# Fitting a minibinder to a bacterial exonuclease domain

The binder covers a surface of helices, loops and a short stretch of strand on a bacterial exonuclease domain-containing protein. This surface offers aromatic patches for packing, with charged and polar groups around them.

Target sequence: MDFLAIDVETANSDMASICQIGFVIYENGQIKKEWSSLINPEDYFDFWNESIHNITEDDVIESPKFPEVYKLLKQNLENYICVCHTHFDRVSINRTCEKYGLPSIQNNWIDTAKVARRCWNEFAYKGYGLAYEN

Starting minibinder, 94 residues: MEKQKQALEQAIDKLEDLLENSDLKAEIRESVEIVQGRILQLLKKADAGDPQFGALYRMFMSGEHLKKMEAVAEKVEASDDLKDMIQDLKDAIN

A model of the two together, with the target as the first chain:
């Protein structure tokens, strides 16, 4: 099955405060494409979220804002069934589109842990870690 | 970690059911969404095998998030289900 696995991090409790996006495209059981970016959420960072992902305001100050990556996201997400660990990633993207007055990305989501659980653990280490080579 | 992970997974399911199947006041809905987002972040850490998971779980259960969950549980029709959810999370602390 061909699919796109996606993961996001947020700066605070607002699900539209995306500060990182990463995705991996699988075709025929193999990775076709990997992409990730830190995102300037134009919002504050709270203590809990910084404790969770270790991304700070200083890390993203020169990163692209969500509208700058929207076209790339739209082009990739609309061509694949999108898989996320839970609905968090789907809702975060949709609310961030609303925040910037951008059209919602029209795609199919699978957000059941059952289908993506094992692949997701591998994705979280590999895709995410490549974006964070510090 | 496996007991805590199962409690988090069950909590996500209960909170999602509440968000989908109840007519919540806006303030309550916002509080439920915040709590669910925090639980989802913890579950990602558990699934990744992150060595910080145990400390993050205890921090979650000892702070404002626990108080917020308890306040929400008192204000919804599914009060008993949410109280059971909170107790399961507490029992998993060990």

The binder's helix 2 makes most of the starting contacts, reaching from the patch around target W48 and I52 to target H85, T86, H87 and F88. All structures and outcomes here are computed by a model rather than measured in an experiment. Each variant is made from, and compared with, the best design so far, called the template, and its substitutions carry forward only if predicted binding improves.

## 1. K5→R/Q41→N/F60→W

Q: Binder K5, in helix 1, lies near the like-charged target R117. Binder Q41, in helix 2, hydrogen-bonds to target W48 and touches target I52, while F60, in helix 3, rests against the same tryptophan. What do three conservative substitutions do?

A: Computed binding drops sharply, and the variant has no reliable placement on the target. The shorter asparagine may fail to reach target W48, but its effect cannot be separated from the others.

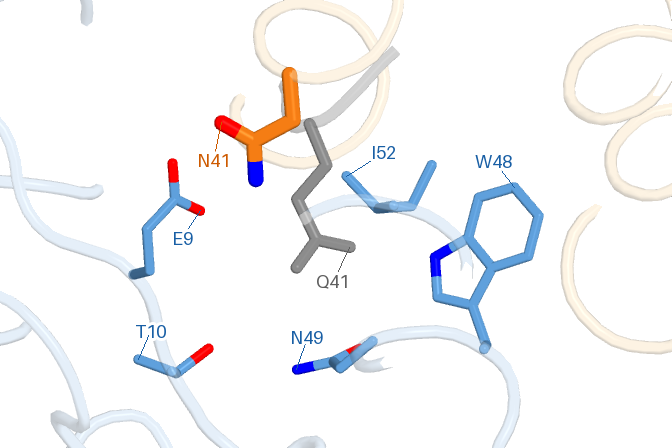
Q41→N near target W48, N49 and I52, with the old side chain gray, the new one orange and target residues blue. These views use one predicted model apiece and draw its polar contacts as dashes; some don't hold up in repeat predictions, and the text doesn't count them.

## 2. R38→K

Q: Binder R38, in helix 2, forms a salt bridge with target D46, lies against target W48 and hydrogen-bonds to target N49. How does lysine compare?

A: The predicted loss is large, and no dependable pose emerges. Lysine keeps the charge, so this template probably relies on arginine's flat guanidinium group, which can stack and donate hydrogen bonds at once.

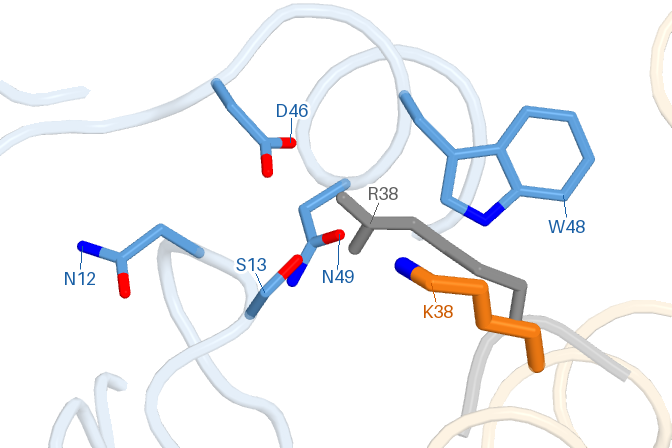
R38→K beside target D46, W48 and N49.

## 3. L40→E

Q: Binder L40, in helix 2, sits against target T86 and F88. What happens when it becomes acidic?

A: Predicted binding is essentially unchanged. Glutamate still touches target T86 and trades target F88 for a hydrogen bond to target H87, which may offset the lost packing.

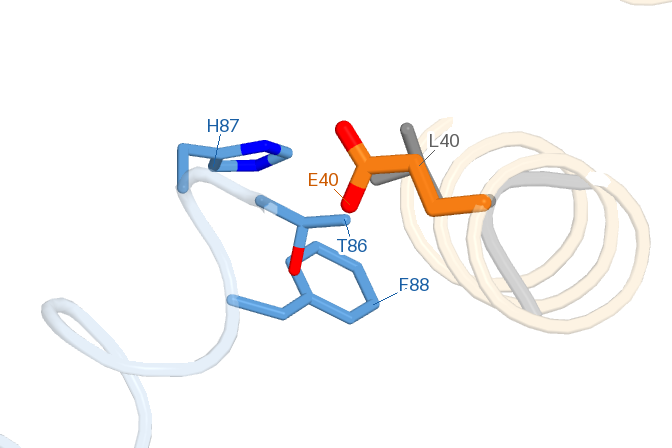
L40→E near target T86, H87 and F88, with the old binder overlaid on the new pose.

## 4. E30→D/I39→M/Q52→A

Q: Binder E30 and I39, in helix 2, make no lasting target contact, and binder Q52, in helix 3, only grazes target S51 and N54. What comes of changing all three?

A: The variant is predicted to bind more tightly and becomes the template. None of the new side chains holds a target contact, but the pose shifts and binder E9 now packs against target R117. The contacts do not reveal which substitution helps, or why.

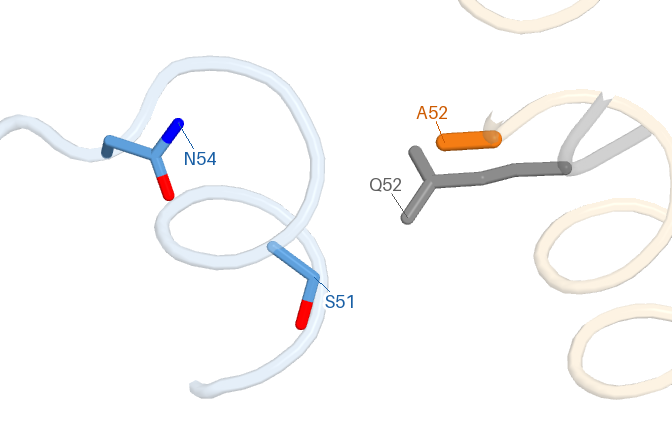
Q52→A beside target S51 and N54.

## 5. L24→D

Q: Binder L24 lies in a loop, with no stable contact to the target. What does aspartate do there?

A: Computed binding goes up, and D24 joins the template. It makes no stable contact either, yet the binder repositions: its K3 and Q4 meet target F47, and Q4 hydrogen-bonds to target S51. Some contacts with target R117 and S13 disappear. The effect seems indirect, perhaps arising from how the loop sets the helices.

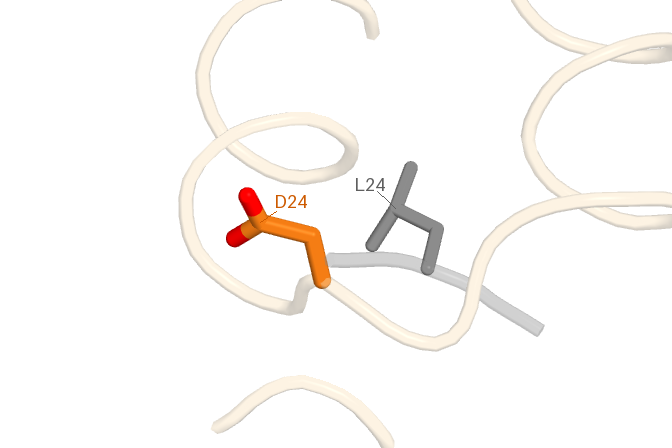
L24→D, with the old binder overlaid on the new pose and no target residue near enough to draw.

## 6. Q4→L/R38→F/I93→F

Q: Binder Q4, in helix 1, touches target F47 and hydrogen-bonds to target S51. Binder R38 engages target D46 and W48, while I93, in helix 5, has no steady target partner. How do these hydrophobic replacements fare?

A: They are predicted to diminish binding greatly. Binder L4 packs against target F47, W48 and S51, and binder F93 stays unengaged. Binder F38 keeps its contact with target W48 but cannot form a salt bridge. Losing polar contacts at both 4 and 38 may contribute, though no substitution is isolated.

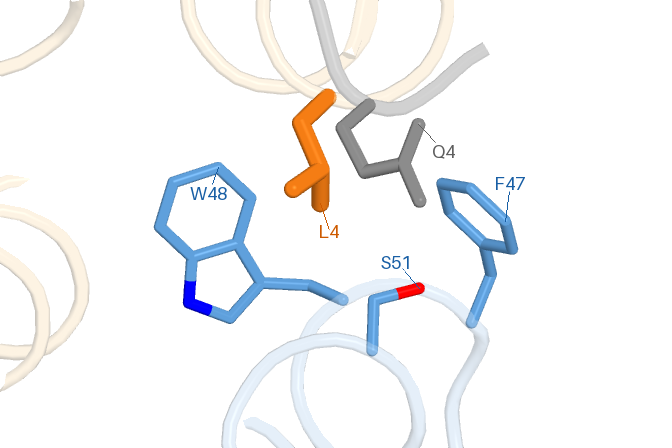
Q4→L beside target F47, W48 and S51.

## 7. A48→V

Q: Binder A48, in helix 2, has no persistent target contact. What follows from a slightly larger side chain?

A: Predicted binding is much reduced. Valine just brushes target W120 and N121. New salt bridges form elsewhere, but binder Q4 loses its packing with target F47 and its hydrogen bond to target S51, and binder Q41 leaves target I52. Extra bulk here may disturb how the helix is seated.

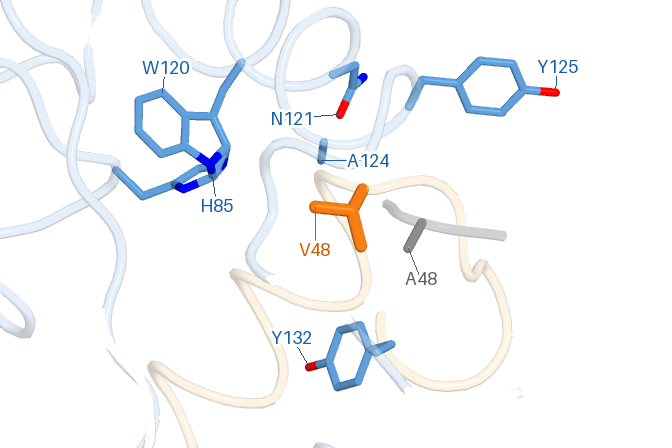
A48→V near target H85, W120 and N121.

## 8. L8→M/G37→T/R38→P

Q: Binder L8, in helix 1, leans on target W48. In helix 2, G37 skims target F88 and R38 contacts target D46 and W48. What is the effect of replacing them together?

A: The result is a large predicted loss, without a trustworthy pose. Proline is a plausible cause because it breaks a helix's backbone hydrogen bonding, though the other two substitutions may contribute.

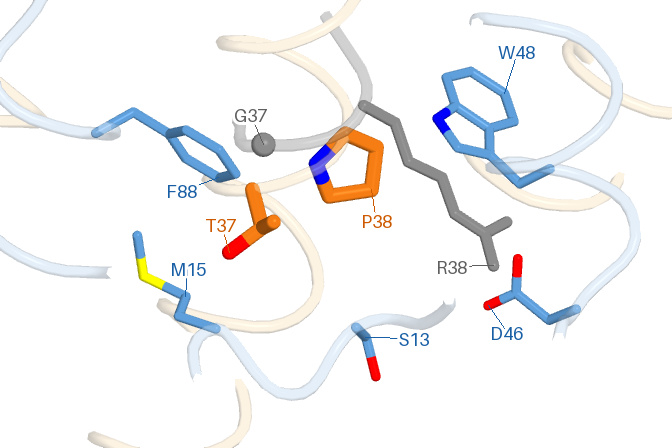
R38→P and G37→T near target D46, W48 and F88.

## 9. Q41→L/A48→W/D88→T

Q: Binder Q41 hydrogen-bonds to target W48 and touches target I52 and F88, whereas binder A48 has no steady contact. Binder D88, in helix 5, touches target T86 and hydrogen-bonds to both backbone and side chain of target H87. How does this variant compare?

A: It is predicted to bind far more weakly and cannot be placed with confidence. Leucine's side chain cannot hydrogen-bond, tryptophan adds considerable bulk, and threonine removes a charge. Any of these could matter.

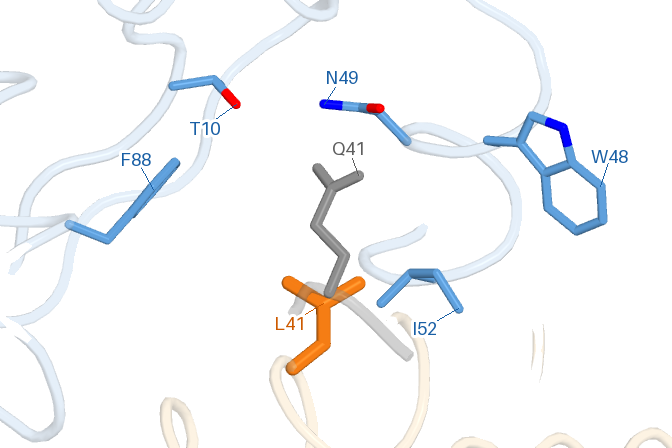
Q41→L among target W48, I52 and F88.

## 10. E33→G/A48→L/D84→A

Q: Binder E33, in helix 2, touches target M15 and forms a salt bridge with target R95. Binder A48 lacks a target partner, and D84, in helix 5, rests on target H87. Which way does the prediction go?

A: Computed binding falls steeply. Glycine loses both contacts, binder A84 still touches target H87, and binder L48 reaches target H85 and W120. The new packing apparently fails to make up for the missing salt bridge, or is itself disruptive.

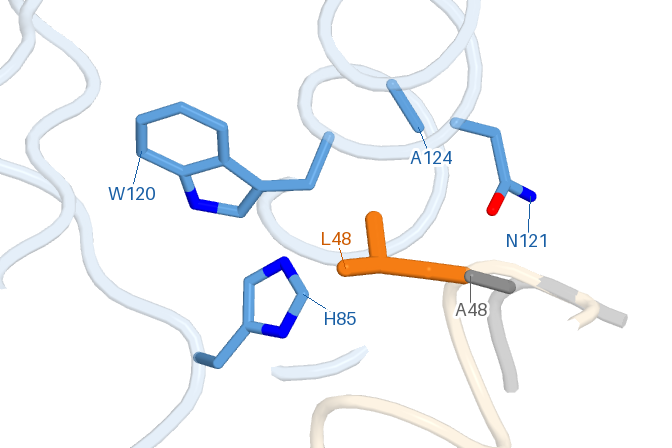
A48→L near target H85 and W120, with the old binder overlaid on the new pose.

## 11. Q4→M

Q: Binder Q4 packs against target F47 and S51, hydrogen-bonding to the latter. What does methionine change?

A: Computed binding holds about level. Methionine gives up the hydrogen bond but spreads over target F47, W48, S51 and I52, so broader packing probably compensates.

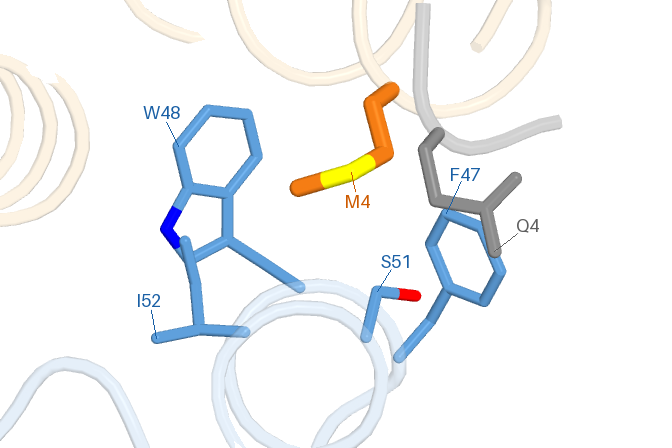
Q4→M beside target F47, W48, S51 and I52.

## 12. I34→L/D84→L/D88→E

Q: Binder I34, in helix 2, touches target S13. Binder D84 and D88 both meet target H87, the latter through hydrogen bonds. What do two leucines and a longer acid do?

A: Predicted binding is reduced. Binder L34 still touches target S13, but both helix 5 positions disengage, the pose shifts, and binder R38 loses its salt bridge. Glutamate's lack of contacts suggests that position 88 needs the right length as well as charge, though it is not tested alone.

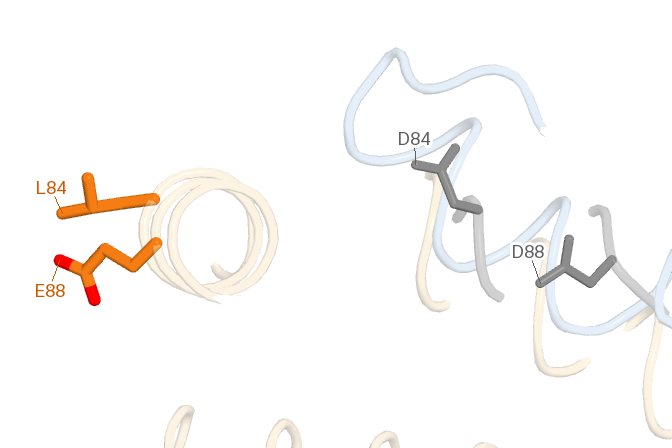
D88→E and D84→L, with the old binder overlaid on the new pose and no target residue within drawing range.

## 13. A46→V

Q: Binder A46, in helix 2, makes no sustained target contact. How does valine fare here?

A: There is no clear predicted gain or loss. Valine also stays off the target, and binder D47 stops packing against target H85 at little apparent cost. This position seems to have room that binder position 48 lacks.

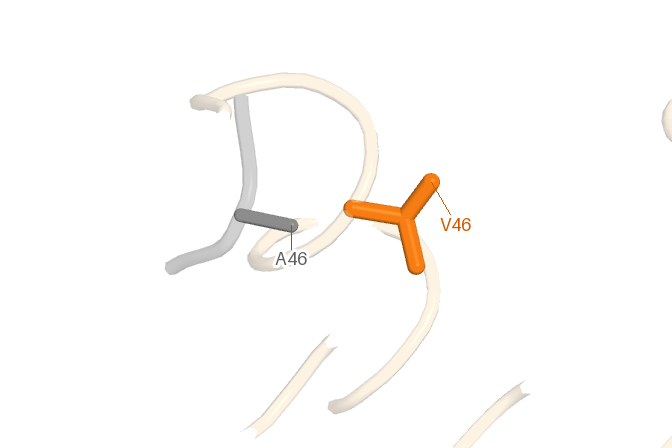
A46→V, with no target residue close enough to show.

## 14. G37→E/Q41→F/D81→Q

Q: Binder G37 lightly touches target F88, and binder Q41 contacts target W48, I52 and F88. Binder D81, in helix 5, lies against target V91 and pairs with target R95. What happens when all three grow?

A: Computed binding goes far down, leaving no credible pose. Larger residues at 37 and 41 may crowd helix 2 off the target, and neutral Q81 cannot form a salt bridge. Their separate shares are unknown.

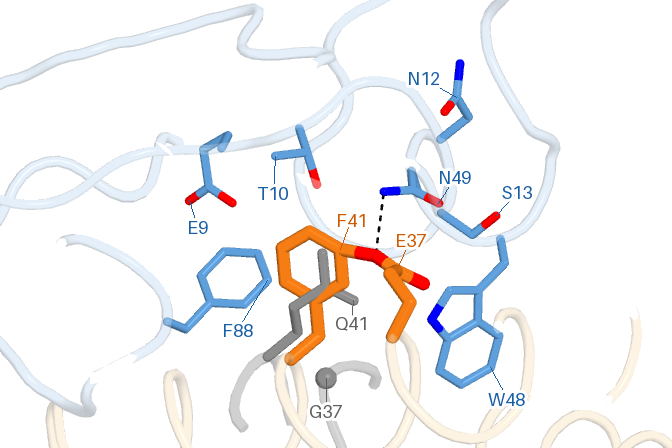
Q41→F and G37→E near target S13, W48 and F88.

## 15. Q41→A

Q: Binder Q41 combines a hydrogen bond to target W48 with packing against target I52 and F88. What does trimming it to alanine do?

A: The variant is predicted to bind more weakly. Alanine retains only target I52, and binder F53, L56 and D81 lose contacts too. Glutamine's reach and amide probably tie the two aromatic patches together, consistent with the losses in every other variant that replaces it.

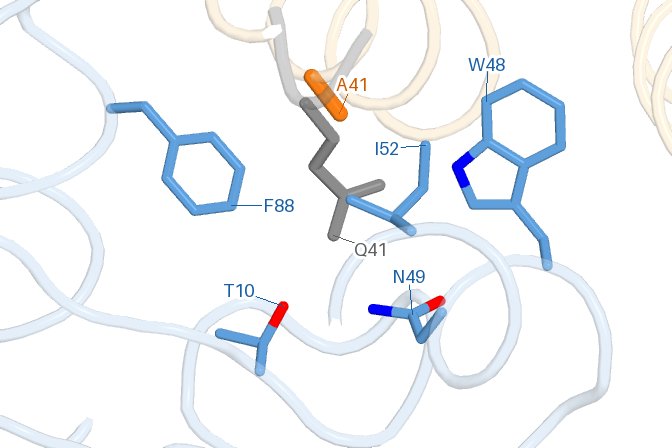
Q41→A near target W48, I52 and F88.

## 16. D81→M

Q: Binder D81 touches target V91 and forms a salt bridge with target R95. How does a flexible, nonpolar side chain compare?

A: It brings a predicted loss. Methionine keeps neither contact, and binder Q4, R38 and L40 also lose interactions. The charge pair may help hold the whole binder in position.

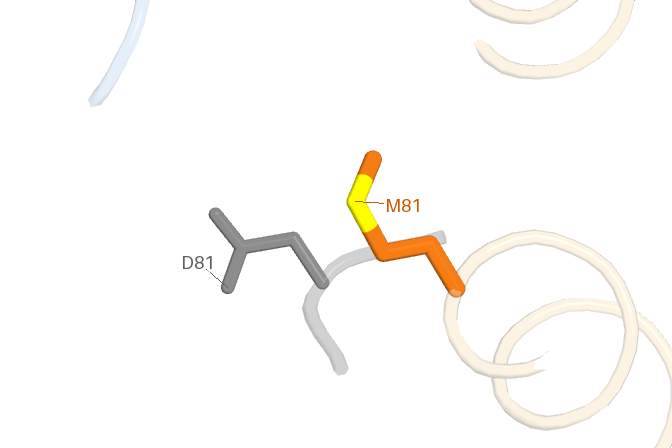
D81→M, with the old binder overlaid on the new pose and no target residue near enough to appear.

## 17. R38→K

Q: In the current template, binder R38 pairs with target D46 and lies against target W48. What does lysine do in this setting?

A: Predicted binding stays about the same. Lysine keeps the packing against target W48 without the salt bridge, and binder Q4 and D47 lose some contact. The same substitution is very costly in variant 2, so contacts acquired since then may make arginine less necessary.

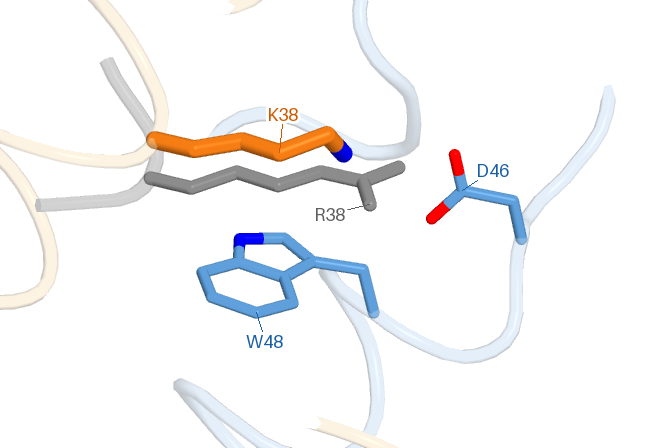
R38→K beside target D46 and W48.

## 18. D88→S

Q: Binder D88 sits against target T86 and H87, hydrogen-bonding to the histidine's backbone and side chain. What does a smaller, neutral polar residue do?

A: Serine is predicted to diminish binding. It holds no target contact, the pose shifts, and the binder loses its salt bridge to target D46 and its L40 packing against target F88. Aspartate's geometry and charge likely anchor helix 5.

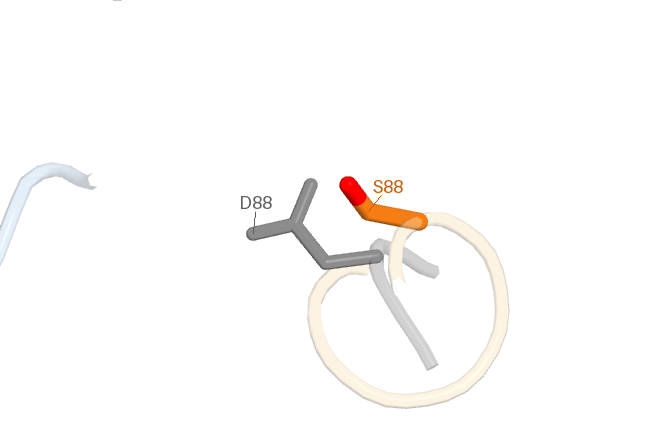
D88→S, with the old binder overlaid on the new pose and no target residue close enough to draw.

## The best design and what the target wants

The best design is variant 5, carrying L24→D/E30→D/I39→M/Q52→A. It is predicted to bind far more tightly than the start, with a confidently modelled interface.

Final sequence: MEKQKQALEQAIDKLEDLLENSDDKAEIRDSVEIVQGRMLQLLKKADAGDPAFGALYRMFMSGEHLKKMEAVAEKVEASDDLKDMIQDLKDAIN

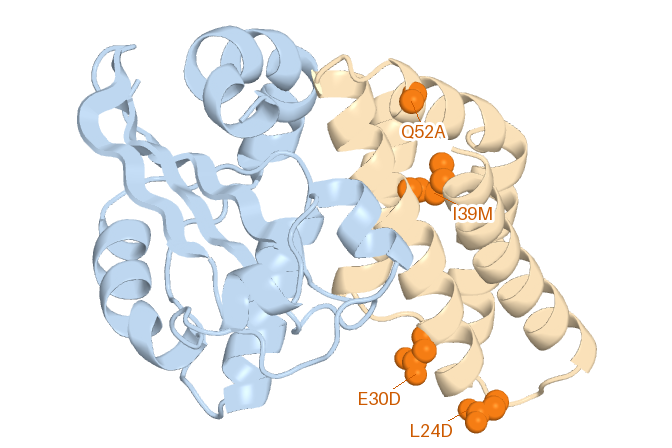
The whole final complex, with the target pale blue, the binder pale orange and side chains that differ from the start as orange spheres.

None of the retained substitutions steadily touches the target. Both predicted gains come with a shift in pose, which suggests that positions outside the interface can improve how a binder sits.

At the interface, the predictions favor glutamine at binder position 41, linking target W48, I52 and F88. They also favor short acids in helix 5: binder D81 for target R95 and binder D88 for target H87. Binder E33 and K44 add salt bridges, and binder L8, L42 and L56 give target W48 hydrophobic cover, though none of these is tested alone.

At binder position 38, the predictions favor a long, positive side chain, with arginine safer than lysine across templates. Position 4 accepts glutamine or methionine, position 46 alanine or valine, and position 40, in the starting design, leucine or glutamate. The predictions argue against enlarging binder A48 or replacing binder Q41, D81 or D88. On the less certain evidence of combined substitutions, they also disfavor larger residues at 37 and proline or phenylalanine at 38.